# A Nanobody Against a Mite Fatty Acid-Binding Protein

A phenylalanine stood near the start of a helix in the target, a fatty acid-binding protein from acariform mites. With the isoleucine and leucines that followed it, it formed an oily ridge bordered by loops and strands.

Target: MVQFEGKYQLESSENFDEFLKELGVGFILRNLAKTTKPTIEVVKDGDYWVIKTHTSLKTTEIRFKIDEEFDESRMDGKTVKTVVVMDGDNTMVQTQKGDKEVKIIREFSETHLKTTCIVGEITSVRVYKRSV

Starting nanobody: QVQLQESGGGLVQAGGSLRLSCAGSGRTAGAFIFAWFRQAPGKEREFVSSIQIKKGTTVYRDSVKGRFTIARDNAANAVYLQMNSLKPEDTAVYYCAAVDRKSGKDYWGQGTQVTVSS

Structure prediction before any mutation:
């Protein structure tokens, strides 16, 4: 039985600097990302899912319905068409359709959220531990 | 054009204090984050502290938290780093940096040397 809603704290991060670098994120912001331990909050609001990412610098969020394309505002100031689909019972697959296609695969378990971020040949894996 | 100029570096004994200043000229009004980085010889440039312009939110490297304080003075168009309880491992060239809101580009000062003797 998998519950998506909850709060998740970053436990491990691999190759995220290379992922951000491929997206064109500058050195200052990439280093800030290394210094902060983000938390993720997942909430269901009717038919909408809301995923918030909290850092000491800012909170970003996406609000979406499964299988419905929406406009996502990225931290680089660009707006991209995005869709989130379910893959099986425990996985959300987010596809951002920008200059480079970005996939963010979120695998939920009772104890963890594993996030795999893919752009081009670069794969970053970030694992969050459920805190509530 | 954004120009950043650091000052306030020098030689200090362990346990001492220094105050670094970073003066912006021209077009620093476009920055949304100011930051301090440092680089010791043979090491990578590492993050020290940042301040977000609008909200004043600050971030510190764990090893300096409680000892260093970043502040912005909007009237003086300046950013400061107060460094207290200095340790020999704080020895480095300290760089002021900013991220431009519109372009997302990084801007750097020339650096100022801080040397902490034991």
């Amino acid at each position: 039985m998998v519950q998506f809603e909850g709060k998740y704290q970053l436990e491990s991060s691999e190759n995220f600097d290379e992922f951000l670098k491929e997206l064109g994120v500058g050195f200052i912001l990439r280093n800030l990302a290394k210094t902060t331990k983000p938390t993720i909050e997942v909430v269901k609001d009717g038919d909408y899912w809301v995923i918030k990412t909290h850092t000491s610098l800012k909170t970003t969020e996406i609000r979406f319905k499964i299988d419905e394309e929406f406009d996502e505002s990225r931290m680089d100031g660009k707006t991209v068409k995005t869709v989130v689909v379910m893959d099986g019972d425990n996985t959300m697959v987010q596809t951002q359709k920008g200059d480079k296609e970005v996939k963010i695969i979120r695998e939920f378990s009772e104890t963890h959220l594993k996030t795999t971020c893919i752009v081009g040949e670069i794969t970053s894996v970030r694992v969050y531990k459920r805190s509530v | 054009q954004v120009q950043l100029q650091e000052s306030g570096g020098g030689l200090v004994q362990a346990g001492g204090s220094l105050r670094l200043s970073c003066a912006g000229s021209g077009r620093t009004a476009g920055a949304f984050i100011f930051a301090w980085f440092r680089q010791a010889p043979g090491k990578e440039r590492e993050f020290v502290s940042s301040i977000q312009i609008k909200k004043g939110t600050t971030v510190y490297r764990d090893s300096v938290k409680g000892r260093f304080t970043i502040a912005r003075d909007n009237a003086a168009n300046a950013v400061y780093l107060q460094m207290n309880s200095l340790k020999p491992e704080d020895t480095a060239v300290y760089y002021c940096a900013a991220v431009d809101r519109k372009s997302g580009k990084d801007y750097w000062g020339q650096g100022t040397q801080v040397t902490v003797s034991s």

All structures and binding effects described here were computed, and none is an experimental finding. Numbering is sequential along each chain, with no antibody scheme applied. Target residues are labelled as such, and all others are the binder's.

At the outset, framework residues F37, R45, F47 and W108 gathered around target F27, I28, N31, L32 and T35, while CDR1 and CDR3 also met the ridge. Each step modified the parent, meaning the best design at that point.

## 1. Positions 50, 57, 97 and 107

The replacements were S to Y at position 50, T to K at 57, A to L at 97 and Y to N at 107. In CDR2, S50 had grazed target L32, and T57 target S56 and L57. In CDR3, A97 had rested on target I28, while Y107 lacked a steady partner.

Under this variant, interaction was predicted to be strongly disfavoured, and the parent stayed. No reliable binding arrangement emerged. Larger side chains may have crowded the interface, but none could be singled out.

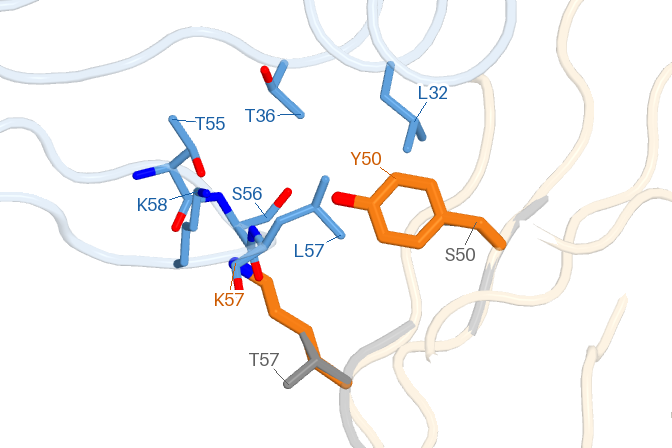
S to Y at 50 and T to K at 57, overlaid on the parent's pose near target L32, S56 and L57, with old side chains gray, new ones orange and target residues blue. Each close-up shows one of several predicted models, with close polar atoms joined by dashes; the description keeps to bonds found in a majority of the models.

## 2. Positions 32, 50, 59 and 98

This step changed F to N at position 32, S to M at 50, V to A at 59 and A to I at 98. F32, in CDR1, had leaned on target L29. S50 had brushed target L32, V59 (CDR2) target T35 and S56, and A98 (CDR3) target I28.

The modelled complex seemed more loosely bound, and the variant was dropped. M50 reached target L57, but N32 and A59 lost touch and I98 remained marginal. The lost hydrophobic cover probably outweighed the gain.

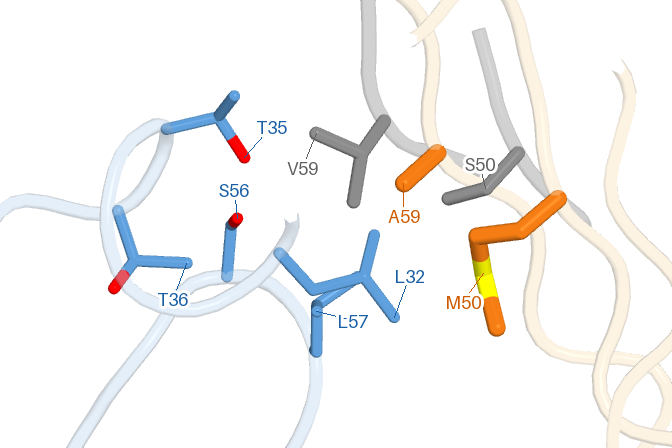
S to M at 50 and V to A at 59, beside target L32, T35 and L57.

## 3. Positions 59 and 104

The replacements were V to L at position 59 and G to R at 104. V59 had only skimmed target T35 and S56, and G104, in CDR3, had no lasting contact.

Against the parent, the variant won on predicted affinity and took its place. L59 settled against target T35 and T36, and T57 now met target L57. R104 hydrogen-bonded to the backbone of target M75 and lay along target D76 and G77. Longer side chains apparently bridged gaps, though their separate shares were unknown.

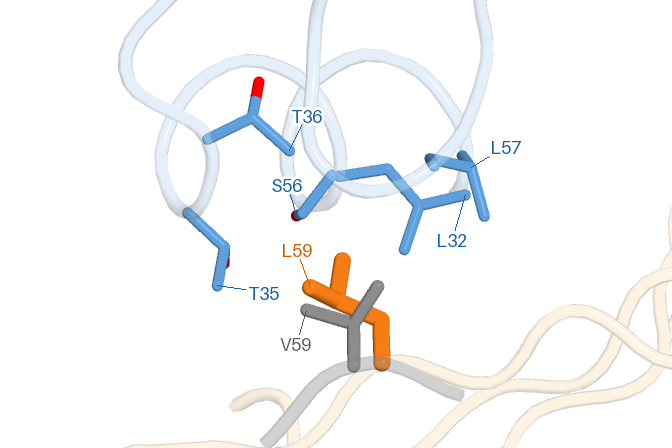
V to L at 59, beside target L32, T35 and T36.

## 4. Positions 33 and 97

Here I became V at position 33, in CDR1, and A became R at 97. I33 had lain against target L32, and A97 against target I28.

Interaction was predicted to be heavily disfavoured, with no credible pose, so the parent stood. A long, charged arginine plausibly fitted poorly where a methyl group had met the ridge, although the shorter valine may have contributed.

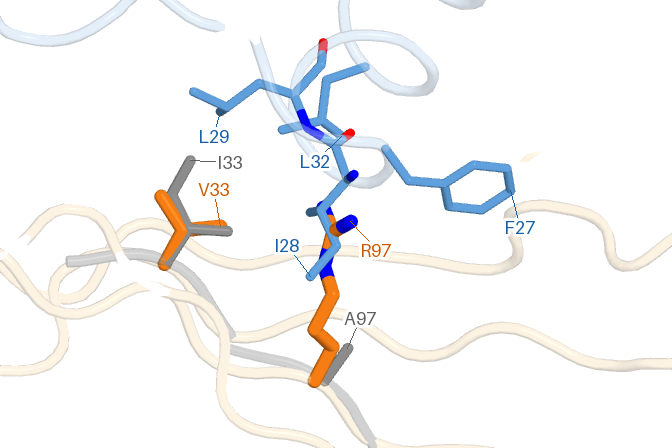
A to R at 97 and I to V at 33, overlaid on the parent's pose near target I28 and L32.

## 5. Positions 32 and 104

The step changed F to L at position 32 and R to S at 104. F32 had covered target L29, and R104 had engaged the target stretch from M75 to G77.

With these replacements, the computed complex seemed looser, and neither was kept. L32 on the binder found no steady partner, and S104 merely brushed target M75. T57 and L59 also lost packing. Both new side chains probably lacked the necessary reach.

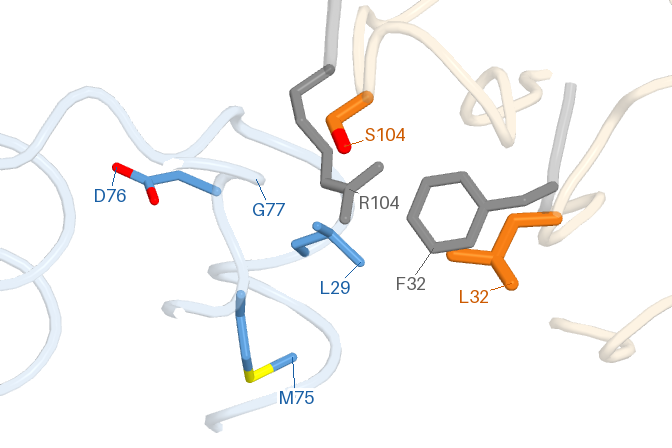
R to S at 104 and F to L at 32, with target L29, M75, D76 and G77.

## 6. Positions 52 and 57

In CDR2, Q became L at position 52 and T became A at 57. Q52 had grazed target L57 and K58, while T57 had rested on target L57.

The variant beat the parent on predicted affinity and succeeded it. Both new residues lay against target L57, S50 closed on target L32, and framework D62 formed a salt bridge with target K37. Trading polar groups for hydrocarbon around the target leucine probably let CDR2 sit more snugly.

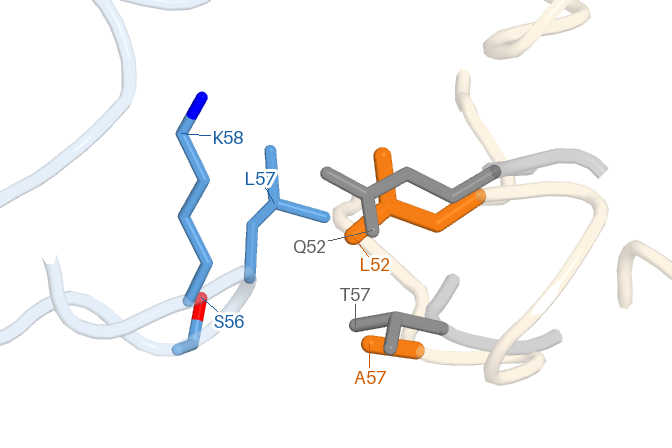
T to A at 57 and Q to L at 52, around target L57 and K58.

## 7. Positions 57 and 59

The replacements were A to Y at position 57 and L to F at 59. A57 had touched target L57, and L59 by now nestled among target L32, T35, T36 and L57.

Under this variant, the modelled interaction was strongly disfavoured, and the parent remained. Y57 made no stable contact, and F59 met only target S56 and L57. The S50 contact and D62 salt bridge disappeared, suggesting that the rings were too bulky here.

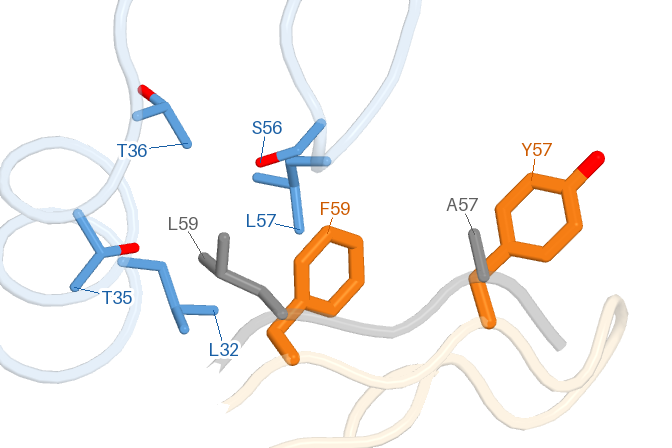
L to F at 59 and A to Y at 57, near target T35, S56 and L57.

## 8. Positions 32 and 59

This step changed F to Y at position 32, which had leaned on target L29, and L to K at 59, which had sat among target L32, T35, T36 and L57.

The predicted complex seemed less tightly bound, and the variant was set aside. Y32 only skimmed target L29 and K58. K59 hydrogen-bonded to target T35, but F47, S50 and A57 lost packing, and R104 came near the like charge of target K58. The polar bond was apparently a poor exchange for hydrophobic fit.

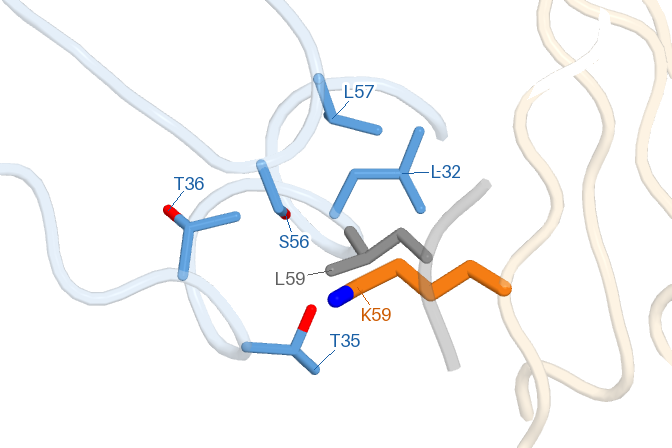
L to K at 59, beside target L32, T35 and T36.

## 9. Positions 104 and 106

In CDR3, R became S at position 104 and D became S at 106. R104 had held target M75 to G77. D106 had touched target G26 and I28 and hydrogen-bonded to the backbone of target F27 and I28.

The variant lost heavily on predicted affinity and was discarded. S104 was disengaged, S106 just brushed target I28, and V99 left target L29. A carboxylate suits the free backbone NH groups at the start of a helix. The deeper setback than in step 5, which shared S104, hinted that D106 served this role.

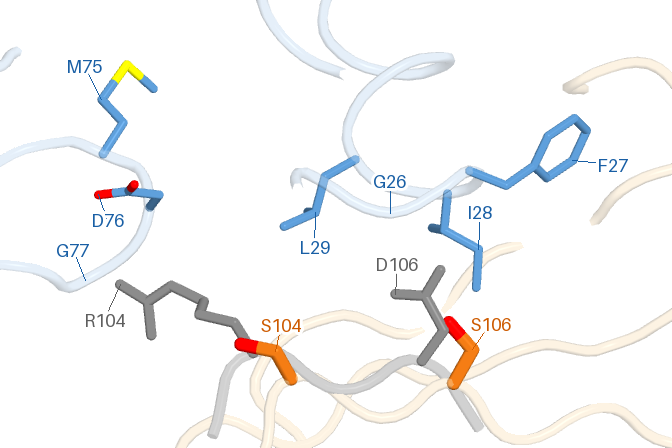
D to S at 106 and R to S at 104, with target F27, I28 and M75.

## 10. Positions 33 and 57

The replacements were I to E at position 33 and A to F at 57. The old residues had rested on target L32 and target L57, respectively.

Interaction was computed to be sharply disfavoured, leaving the parent in place. The variant could not be positioned with confidence. Burying a carboxylate against leucine is costly, and the ring at 57 may have added crowding.

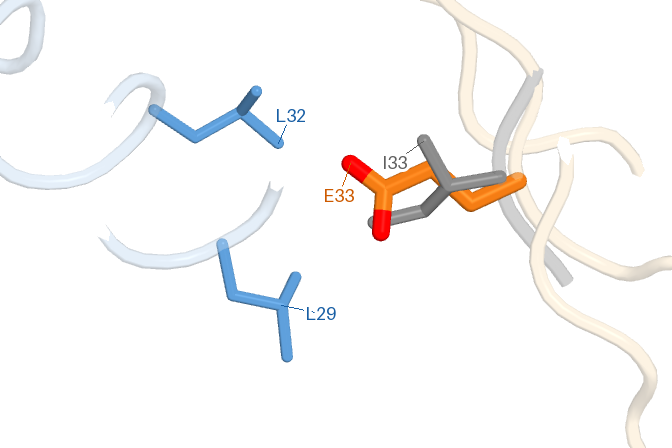
I to E at 33, overlaid on the parent's pose near target L29 and L32.

## 11. Positions 59 and 106

Here L became N at position 59 and D became K at 106. L59 had lain among target L32, T35, T36 and L57, and D106 had bonded to the backbone of target F27 and I28.

With these changes, the modelled complex seemed far looser, and they were not retained. The binder shifted: N59 met target T95, K97 and E101, while K106 met target I118 and G120. Removing a hydrophobic anchor and reversing a charge probably undermined the original site.

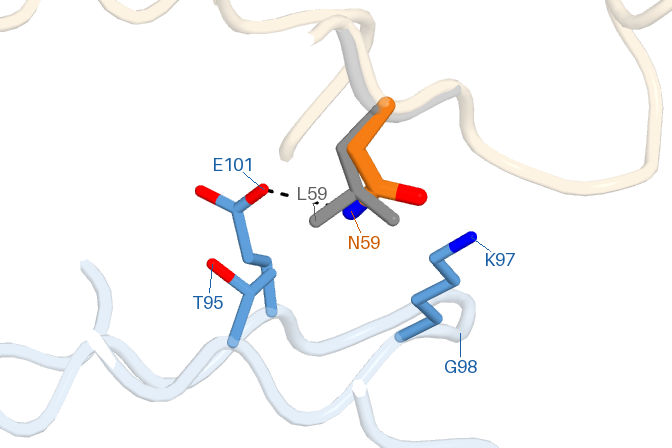
L to N at 59, with the parent overlaid on the new pose near target T95, K97 and E101.

## 12. Positions 50 and 98

The step changed S to W at position 50 and A to L at 98. S50 had sat against target L32, and A98 had grazed target I28.

Against the parent, the variant lost on predicted affinity and went no further. L98 remained peripheral. W50 touched target L32 and L57, but I33, F47 and A57 each lost a contact, as though the indole had propped the surfaces apart.

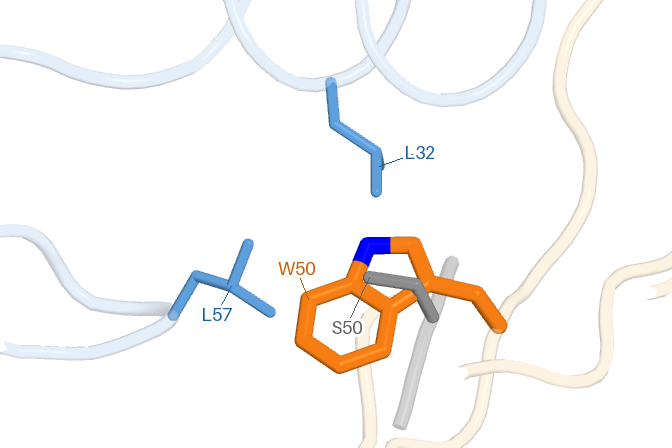
S to W at 50, beside target L32 and L57.

## 13. Positions 31, 34, 54 and 55

In CDR1, A became I at position 31 and F became Y at 34. In CDR2, K became E at 54 and K became N at 55. None of the old residues had touched the target steadily.

Under this variant, interaction was predicted to be favoured, and it became the parent. N55 hydrogen-bonded to the backbone of target L57. Target K58 was brushed by E54 and gained packing from L52, although D106 left target G26. Removing lysines near a target lysine may have eased repulsion. I31 and Y34 made no lasting contact, so their part was unexplained.

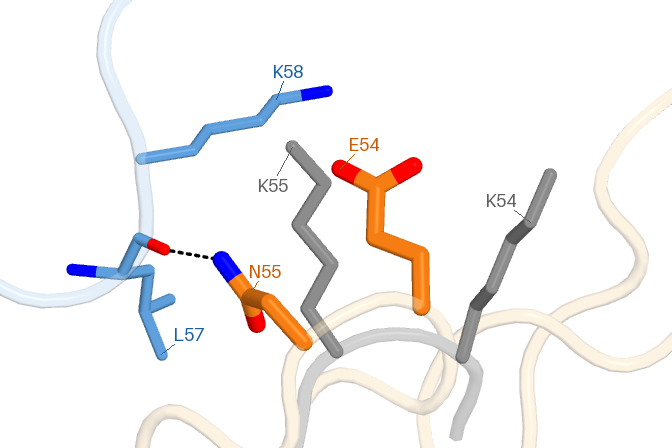
K to N at 55 and K to E at 54, beside target L57 and K58.

## 14. Positions 29, 33, 59 and 100

The replacements were A to E at position 29, I to L at 33, L to V at 59 and D to E at 100. A29 (CDR1) and D100 (CDR3) had lacked steady partners. I33 had met target L32, and L59 target L32, T35, T36 and L57.

The computed complex seemed more loosely bound, so the parent stayed. The glutamates remained unengaged, and L33 only skimmed the surface. V59 kept the leucine's partners, yet the S50 contact and D62 salt bridge vanished. Small changes in shape may have unsettled neighbouring residues.

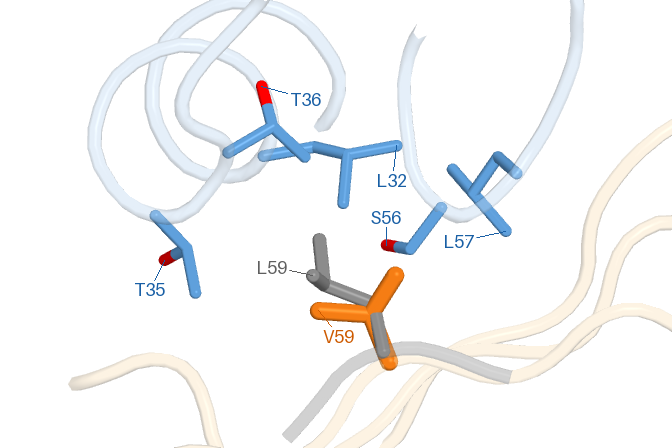
L to V at 59, among target L32, T35, T36 and L57.

## 15. Positions 55 and 59

Here N became D at position 55 and L became V at 59. N55 had bonded to the backbone of target L57, and L59 had spanned target L32, T35, T36 and L57.

The variant trailed the parent on predicted affinity and was dropped. V59 again kept its partners, but D55 disengaged, and I33, S50 and L52 lost packing. Aspartate lacks asparagine's side-chain hydrogen-bond donor, which could explain the missing bond, though the valine may have shared the cost.

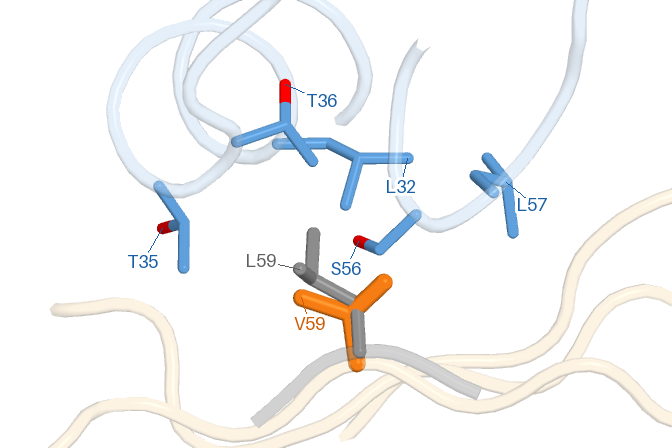
L to V at 59, with target L32, T35, S56 and L57.

## 16. Positions 50 and 106

This step changed S to W at position 50, next to target L32, and D to L at 106, which had bonded to the backbone of target F27 and I28.

Interaction was predicted to be strongly disfavoured, and the parent was kept. No dependable pose was found. W50 had still allowed one in step 12, which pointed toward the loss of D106, since a leucine side chain cannot accept hydrogen bonds.

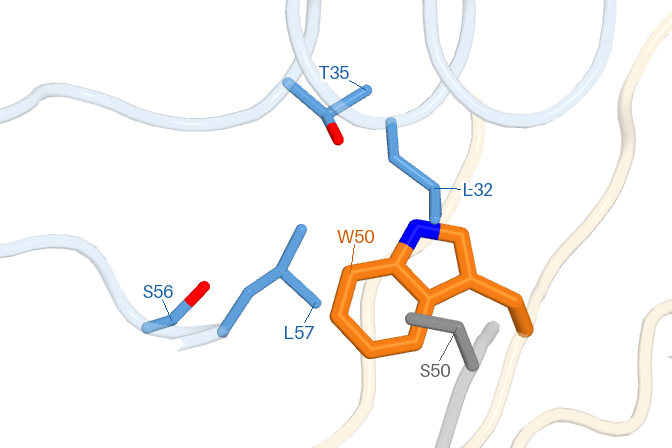
S to W at 50, near target L32, T35 and L57.

## 17. Positions 59 and 107

The replacements were L to Y at position 59 and Y to N at 107. L59 had fitted among target L32, T35, T36 and L57, while Y107 had grazed target I28.

With this pair, the modelled complex seemed much looser, and neither was carried forward. N107 still grazed target I28, but Y59 met only target S56. D106 regained target G26, while S50, L52 and N55 lost contacts. The ring probably displaced CDR2.

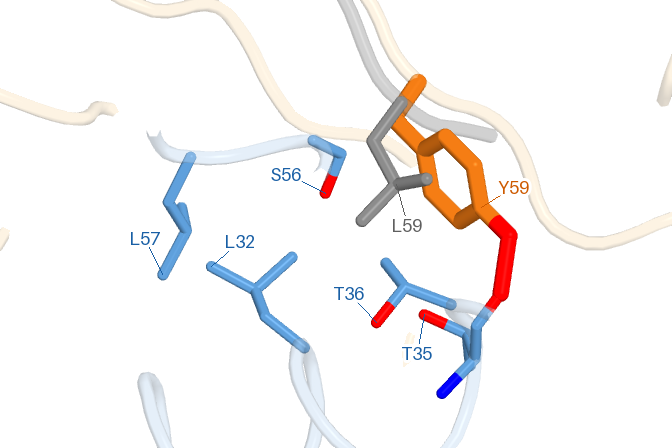
L to Y at 59, near target T35, S56 and L57.

## 18. Positions 54, 59, 99 and 104

The step changed E to P at position 54, L to Y at 59, V to I at 99 and R to K at 104. E54 had brushed target K58, and L59 had occupied its niche by target T35. V99 had covered target I28 and L29, and R104 had held target M75 to G77.

The variant lost by a wide margin on predicted affinity, and the parent stood. P54 disengaged, while I99 kept the valine's partners. Y59 moved to target S56 and L57, hydrogen-bonding to the former's backbone. K104 touched target L29 and D76 without arginine's backbone bond, and F32, S50 and L52 lost packing. The ring at 59 was again a suspect, though not in isolation.

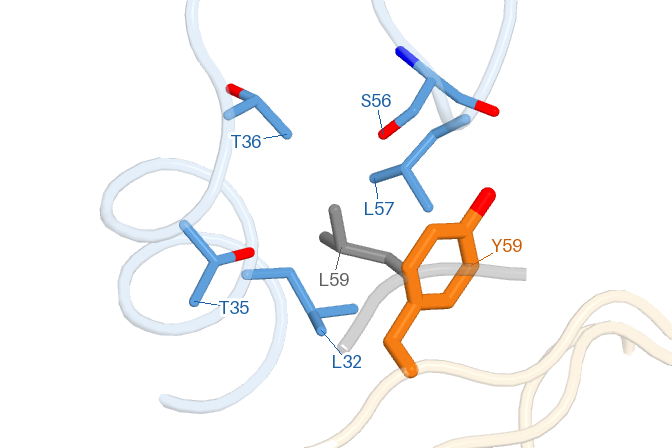
L to Y at 59, beside target L32, S56 and L57.

## What the target wanted

The best design came from step 13 and carried the replacements of steps 3 and 6 as well. Its interface was confidently modelled, and its predicted binding was far better than the starting nanobody's.

Final nanobody: QVQLQESGGGLVQAGGSLRLSCAGSGRTAGIFIYAWFRQAPGKEREFVSSILIENGATLYRDSVKGRFTIARDNAANAVYLQMNSLKPEDTAVYYCAAVDRKSRKDYWGQGTQVTVSS

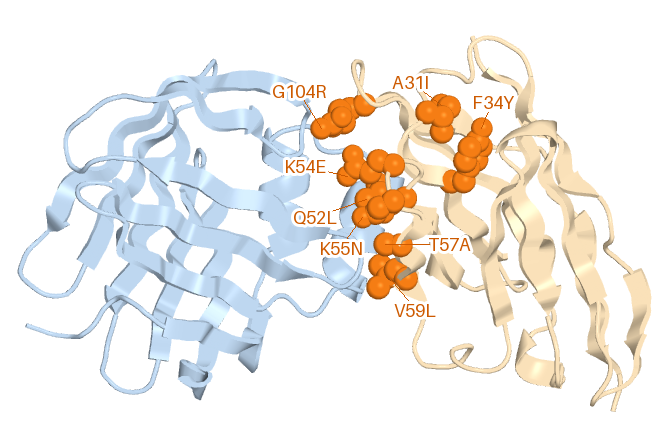
The final complex, with the target pale blue, the binder pale orange and side chains that differ from the start as orange spheres.

Because replacements always came in groups, preferences at single positions remained inferences. The predictions favoured closely fitted hydrophobic cover for the target ridge: F32 on target L29, I33 on target L32, and A97 and V99 on target I28. Framework F37, R45, F47 and W108 completed that cover but were never varied. In CDR2, they favoured leucines at 52 and 59 with small residues at 50 and 57, gathered around target L32, T35, T36 and L57.

At the edges, the predictions favoured polar groups with definite partners: D106 at the backbone of target F27 and I28, R104 at that of target M75, N55 at that of target L57, and D62 opposite target K37. They weighed against aromatic rings at 50, 57 and 59, larger residues at 97, charges at 33 and 59, and giving up the aspartate at 106.